The target is a lipid/polyisoprenoid-binding YceI-like domain-containing protein from unclassified Deltaproteobacteria.

Target sequence: MKKTRVFWGIAILIVTSSCFHGRSSSGVVGYRGQTVFLKKDLSYKVGVLPKEWRVLKTPVKAAAFHNDGSHATISTDAFCGASFEDLPLKTLTGHLFAGTSKHNVIKEDEFSLDGRGALRTISTGTVDGIALKFDSVVVKKNNCTFDFIYISPPENYDGGVADFENFYIGFSF

Starting antibody Fv, numbered sequentially along each chain: VH: EVKLQESGPSLVKPSQTLSLTCSVTGDSITDMWLSWIRQFPGNRLEYMGFVSSSGTTNYNPSLKSRISITRDTSKNQYYLDLNSVTTEDTAVYYCANLDKGYWGQGTTVTVSS VL: DIELTQSPATLSVTPGNSVSISCRASQSASGYSFIDFLFWYQQKSHESPRLLIKYANRLQSGIPSRFSGSGSGTDFTLSINSVETEDLAVYFCQQEHDNLYTFGGGTKLEIK

Predicted complex (target, then binder):
């Protein structure tokens, strides 16, 4: 029960940011070969993940990957065209954590990604009383907002963060 | 295709302010990240500063009292002001987006009386 | 502050041979990133620098595969396999850490 709730809570956090946030639905329609496919024949590149990260079949069309050994999830989503909101990166980041209690930012770094400003946020919080550590990157490019999220139990964060870094630094749109 | 192009005076007198413009075509600079880099005679490259997509600036500590980097999103331009120049500020000045590998052609500025 | 030391300052090579250029950082990056923010540039005479390698070992799009990057932490290498006459240039490494950007002193590659 609790392990199932933690898994669904992590998946719901990723998925409900798209579905239950009340914003437009995810534009992701598929993932293949480091390419995330979007509606209207758009696509973007991401970095390689090791084989330990398996693709999740989620009810929402985000690209999501799970490491069964660490109980961590990496995901990415995009909001383009009519679903694009030209908001500050910090505001867009805040939207990702709407379902999180006791959200506490540990570190926040602005950096350049694919020629655009990006915001990386490392934080902690709880979902249904379960402590989690988060690492997120948000970037806007060509009337799209892109997010990258790494969620793990706090004790497992260090084991997957390099994989997450390789994943988002491969971003190209 | 994104293109960067520097413009400004080629000769500036000591103690004056060096003012350069970086014009961007092929995309909007609203969410862009831009650095200014200079290259001295003898090939040494020096980072001068950047302006982030949020408008936040960061300057090389060796220049921070003399440098200002600004932008005008309506003109799609970035600006560099370097105050109180000396002959040691003679260099080729570049605007660049370093992680994408976009560099302007560079503009040579000589500081001489 | 991170200082970058490139070696050698000058290389002379016969076309078809291979070369390596070293870049050494005075300190490694902080523990929040396992990715080396180390970049390699080529600059031909009267041209702007051209990005070759990103993140120590990722070849930039459009760059010939004879160029490669390796290393981690404080020690990095640019390799050029089977040097061509068009590779005559000055090569720079560049590192970013906490928004501080540092360039190496450059390595001039001469063709015999």
């Amino acid at each position: 029960m609790k392990k199932t709730r933690v898994f669904w809570g992590i998946a719901i956090l990723i998925v409900t940011s798209s579905c239950f946030h009340g914003r437009s639905s995810s534009g992701v329609v598929g993932y293949r070969g480091q390419t995330v496919f979007l509606k209207k024949d758009l696509s973007y590149k991401v970095g390689v993940l090791p084989k330990e990260w398996r693709v999740l079949k989620t009810p929402v069309k985000a690209a999501a990957f799970h490491n069964d050994g660490s109980h961590a999830t990496i995901s990415t989503d995009a909001f383009c065209g009519a679903s694009f909101e030209d908001l500050p990166l910090k505001t867009l980041t805040g939207h990702l954590f709407a379902g999180t209690s006791k959200h506490n930012v540990i570190k926040e770094d602005e950096f350049s990604l694919d020629g655009r400003g990006a915001l990386r946020t490392i934080s902690t919080g709880t979902v249904d009383g379960i402590a989690l550590k988060f690492d997120s990157v948000v970037v806007k490019k060509n009337n799209c907002t892109f997010d990258f999220i790494y969620i793990s139990p706090p004790e497992n964060y260090d084991g997957g963060v390099a994989d997450f870094e390789n994943f988002y630094i491969g971003f190209s749109f | 295709e994104v293109k960067l192009q520097e413009s400004g005076p080629s000769l500036v007198k000591p103690s004056q302010t060096l003012s350069l413009t970086c014009s961007v075509t092929g995309d909007s600079i609203t969410d862009m990240w831009l650095s200014w880099i200079r290259q001295f005679p003898g090939n040494r490259l020096e980072y001068m500063g950047f302006v982030s997509s949020s408008g936040t600036t960061n300057y090389n500590p060796s220049l921070k009292s003399r440098i200002s980097i600004t932008r005008d999103t309506s003109k799609n331009q970035y600006y560099l002001d370097l105050n109180s120049v000396t002959t040691e500020d003679t260099a080729v000045y570049y605007c660049a987006n370093l992680d994408k590998g976009y560099w302007g052609q560079g503009t040579t500025v000589t500081v001489s009386s | 502050d991170i200082e970058l030391t490139q070696s050698p300052a000058t290389l002379s090579v016969t076309p078809g041979n291979s070369v390596s250029i070293s870049c050494r950082a005075s300190q490694s990056a902080s523990g929040y990133s396992f990715i080396d923010f180390l970049f390699w540039y080529q600059q031909k005479s009267h041209e702007s620098p051209r990005l070759l390698i990103k993140y120590a070992n990722r070849l930039q799009s459009g760059i010939p595969s004879r160029f490669s990057g390796s290393g981690s932490g404080t020690d990095f290498t640019l390799s050029i396999n089977s040097v061509e006459t068009e590779d005559l240039a000055v090569y720079f490494c560049q590192q970013e850490h906490d928004n501080l950007y540092t360039f190496g002193g450059g390595t001039k590659l001469e063709i015999k």

The structures and binding effects described here, however plausible, are computed rather than measured.

Problem. Heavy-chain N97, in CDR-H3, rests against target G115 and hydrogen-bonds to its backbone. True or false: N97A would outperform the starting design in binding the target.

Solution. False, it is predicted to underperform badly, and the start remains the incumbent, or best design so far. No reliable bound structure emerges. Alanine lacks the amide that probably secures this target loop.

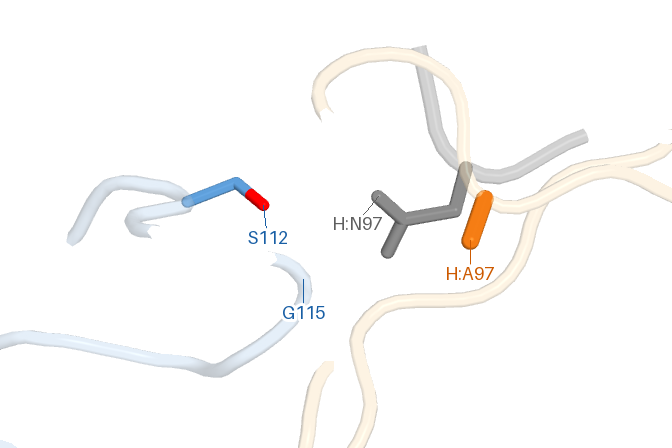
Heavy-chain N97A near target S112 and G115, with the old side chain gray, the new one orange and target residues blue. These views use one predicted model apiece and draw its polar contacts as dashes; the discussion ignores those that don't recur across predictions.

Problem. Light-chain I35, in CDR-L1, lies against the target helix at E165, N166 and I169. What is the expected effect of I35P?

Solution. It is expected to diminish binding greatly and is dropped. The antibody cannot be placed with confidence. Proline may both distort the loop and cover less of the helix.

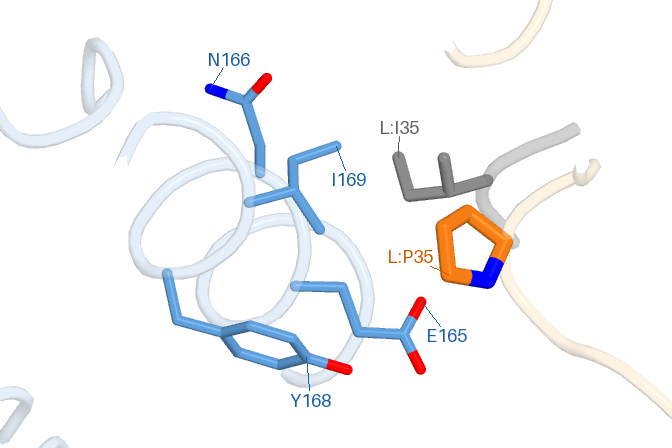
Light-chain I35P with target E165, N166, Y168 and I169.

Problem. Heavy-chain S53, in CDR-H2, hydrogen-bonds to target E110. Light-chain F34, in CDR-L1, contacts target V161 and A162, and its backbone bonds to E165. Is the interaction likely to be reinforced by heavy-chain S53W + light-chain F34I?

Solution. No, it is likely to be severely undermined, so the incumbent stays. The binding arrangement becomes uncertain. Trading a small hydroxyl for a bulky ring could disrupt the grip on E110, but this step cannot separate the two substitutions.

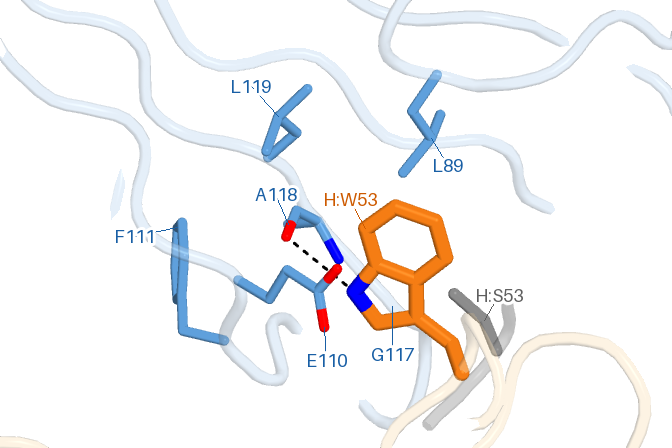
Heavy-chain S53W with target residues including E110 and F111.

Problem. Heavy-chain D99, in CDR-H3, hydrogen-bonds to target S112 and the backbone of D114 and G115. Light-chain I35 sits on the target helix. Characterise the outcome of heavy-chain D99N + light-chain I35L.

Solution. Predicted binding is heavily impaired, with no dependable structure, and both are discarded. Asparagine replaces an accepting oxygen with a donor, while leucine moves a branch point. Either modest change could spoil a close fit.

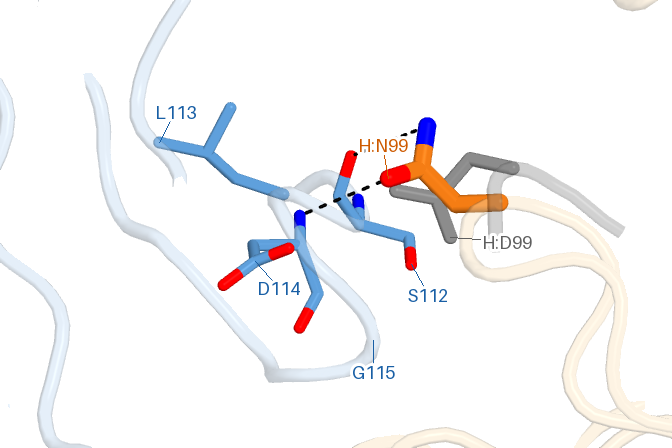
Heavy-chain D99N with target S112, L113, D114 and G115.

Problem. Light-chain Y32, in CDR-L1, only grazes target K107, R120 and E165. Does Y32W weaken binding?

Solution. No, it is predicted to strengthen it, and this variant becomes the incumbent. Tryptophan settles against target K107, D109, R120 and I122, its larger ring probably covering strand surface that tyrosine hardly reaches. Light-chain I35 also gains contact with target Y168, although light-chain S33 loses a hydrogen bond to E165.

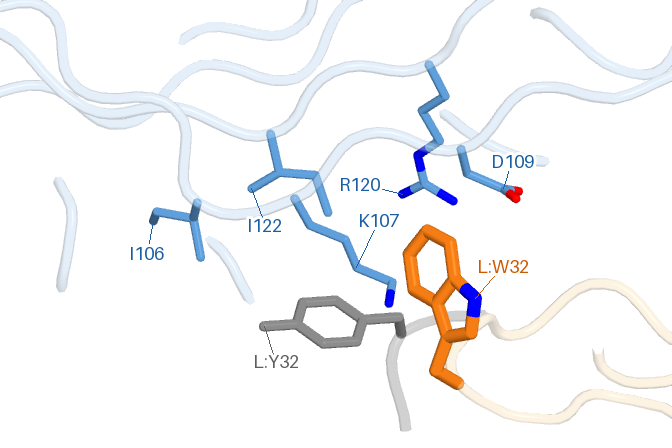
Light-chain Y32W with target I106, K107, D109, R120 and I122.

Problem. Light-chain N99, in CDR-L3, makes no lasting contact with the target. True or false: N99H would outperform the incumbent.

Solution. True, it is predicted to bind better and is carried forward with Y32W. Histidine hydrogen-bonds to the backbone of target E110, apparently spanning a gap that the shorter asparagine leaves open.

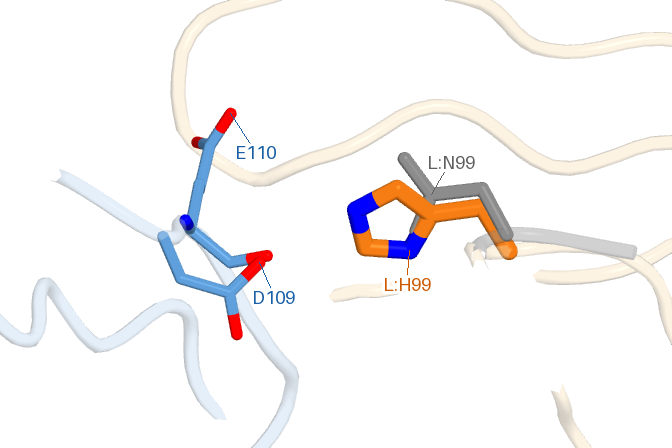
Light-chain N99H with target D109 and E110.

Problem. Light-chain F34 now leans on target V161, A162 and E165, keeping its backbone bond to E165. In short, what should F34K do to binding?

Solution. It is expected to have little effect and is not adopted. Lysine keeps the backbone bond and the contacts with A162 and E165, but loses V161 and forms no salt bridge. An aromatic ring seems dispensable here, and positive charge alone brings no evident gain.

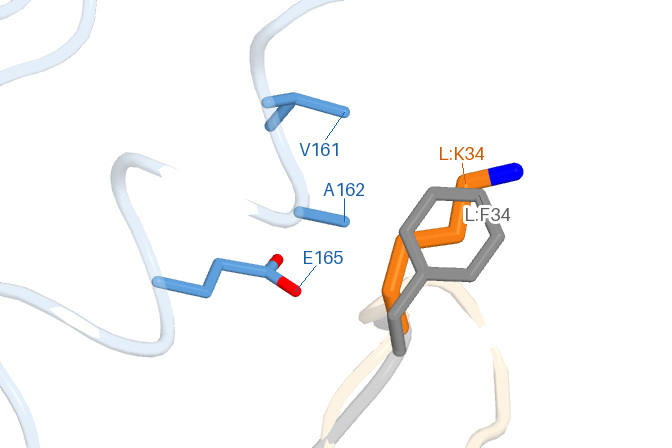
Light-chain F34K with target V161, A162 and E165.

Problem. Light-chain Y55, in CDR-L2, presses against target I169. Is Y55D likely to reinforce the interaction?

Solution. No, it is likely to undermine it sharply, and tyrosine stays. Aspartate scarcely reaches I169, and a short, charged group is a poor partner for that hydrophobic side chain. Heavy-chain D99 also loses its bond to target S112, while light-chain F34 and I35 lose contact with target E165 and Y168, respectively. The ring may therefore steady the wider interface.

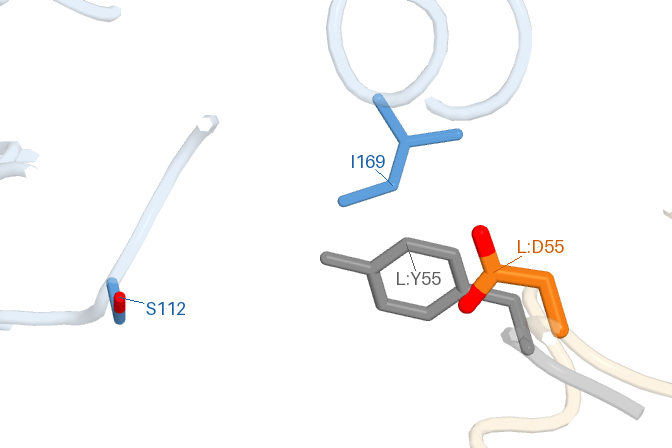
Light-chain Y55D with target S112 and I169.

Problem. Heavy-chain M32, in CDR-H1, brushes target G115 and R116, while heavy-chain D99 bonds to target S112, D114 and G115. Characterise the outcome of M32Q + D99Q.

Solution. Modelled binding is greatly impaired, and the incumbent stands. Q32 remains a marginal contact. Q99 bonds to S112 but misses the backbone of D114 and G115. Heavy-chain W33 gains contact with target G117, whereas heavy-chain D31 stops packing against target K140 and light-chain I35 leaves target Y168. The missing backbone bonds are a plausible cause, though M32Q may contribute.

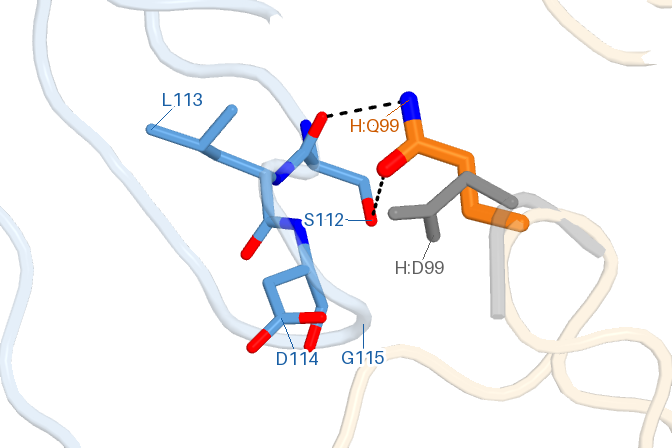
Heavy-chain D99Q with target S112, L113, D114 and G115.

Problem. Light-chain S33 has only glancing contact with target R120 and E165, and neighbouring F34 rests on target V161, A162 and E165. Does S33T + F34R weaken binding?

Solution. No, the pair is predicted to strengthen it and joins the incumbent. T33 stays peripheral. R34 retains phenylalanine's contacts and adds a salt bridge to E165, despite approaching the positive target R120. Arginine's longer reach may achieve what lysine does not, but neither substitution is tested alone, so the gain belongs to the pair.

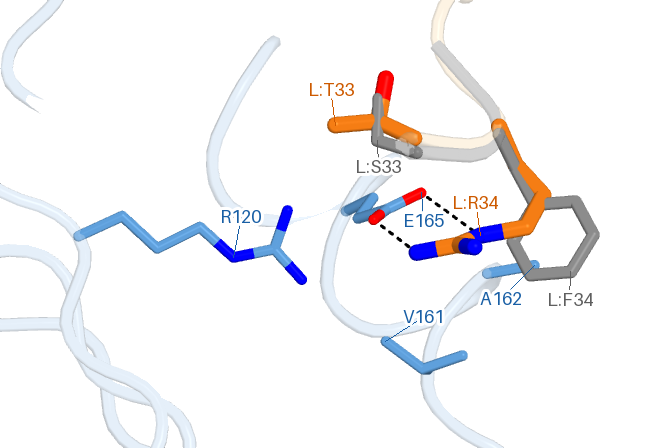
Light-chain S33T + F34R with target R120, V161, A162 and E165.

Problem. Heavy-chain T30, in CDR-H1, has no consistent target partner. True or false: T30K would outperform the incumbent.

Solution. False, the two are predicted to roughly tie, so threonine stays. Lysine forms a salt bridge with target D86, and heavy-chain M32 gains contact with target R116, but light-chain R58 loses its bond to the backbone of target N166. These changes may cancel, or the bridge may be worth little in competition with water.

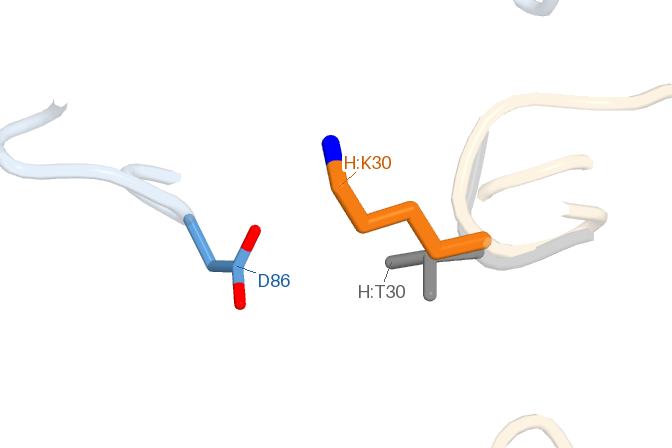
Heavy-chain T30K with target D86.

Problem. Heavy-chain D99 still holds target S112 and the backbone of D114 and G115. What effect is expected from D99F?

Solution. It is expected to diminish binding drastically and is rejected. Phenylalanine touches S112 but makes none of the hydrogen bonds, and light-chain R34 loses its salt bridge to target E165. This substitution isolates the position. Consistent with the asparagine and glutamine variants, it suggests a need for a short carboxylate that can accept several bonds.

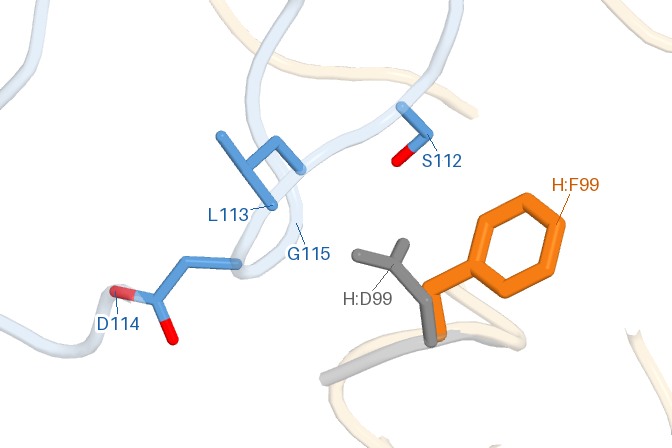
Heavy-chain D99F with target S112, L113, D114 and G115.

Problem. Light-chain R58, in CDR-L2, hydrogen-bonds to both the side chain and backbone of target N166. Is R58E likely to reinforce the interaction?

Solution. No, it is likely to undermine it, and arginine is retained. Glutamate loses both bonds and merely skims target I169 and G170, presumably because it is shorter and cannot donate to the oxygens of N166.

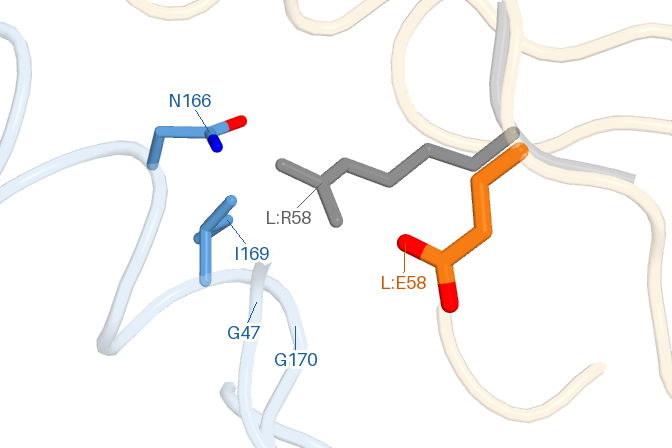
Light-chain R58E with target G47, N166, I169 and G170.

Problem. Heavy-chain T56, in CDR-H2, sits at the fringe of target E110. Characterise the outcome of T56S.

Solution. Predicted binding is essentially unchanged, and the incumbent stays. Serine is just as peripheral, suggesting that threonine's methyl group contributes little.

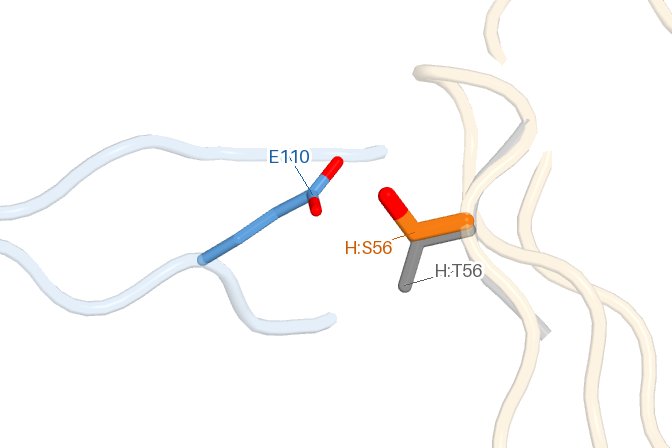
Heavy-chain T56S with target E110.

The best design carries light-chain Y32W + S33T + F34R + N99H. It has a confidently modelled interface and is predicted to bind far better than the start.

Final sequence: VH: EVKLQESGPSLVKPSQTLSLTCSVTGDSITDMWLSWIRQFPGNRLEYMGFVSSSGTTNYNPSLKSRISITRDTSKNQYYLDLNSVTTEDTAVYYCANLDKGYWGQGTTVTVSS VL: DIELTQSPATLSVTPGNSVSISCRASQSASGWTRIDFLFWYQQKSHESPRLLIKYANRLQSGIPSRFSGSGSGTDFTLSINSVETEDLAVYFCQQEHDHLYTFGGGTKLEIK

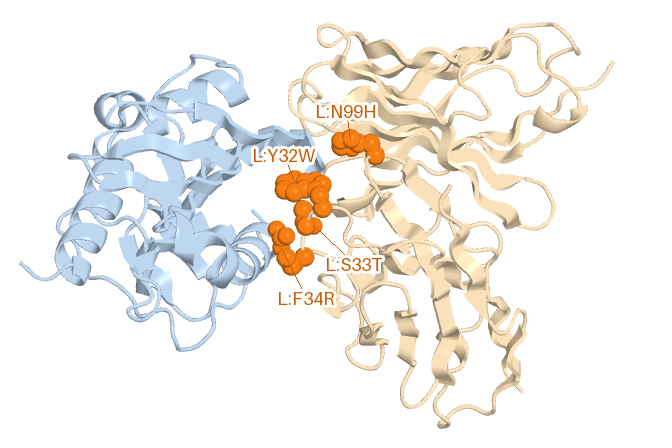
The final complex, with the target pale blue, the antibody pale orange and substituted side chains as orange spheres.

The predictions favor preserving the heavy chain's polar grip on the target's strand and loop from E110 to G117. That means an amide at heavy-chain 97 and aspartate at 99 for the loop backbone. Heavy-chain serines 52 to 54 bond to E110 and W33 lies along the strand, while D27, D31 and K100 pair with target R116, K140 and D114, though none of these is tested alone.

On the light chain, the predictions favor a broad aromatic at 32 for the target strands and histidine at 99 for the E110 backbone. The target helix is best served by light-chain arginine at 34 facing E165, accompanied by T33, with isoleucine at 35 and tyrosine at 55 against I169, and a long donor at 58 for N166. They argue against removing the hydrogen-bonding groups of heavy-chain 97 and 99, placing proline at light-chain 35, or putting acids at light-chain 55 and 58. An added salt bridge, as at heavy-chain 30, does not guarantee a predicted gain.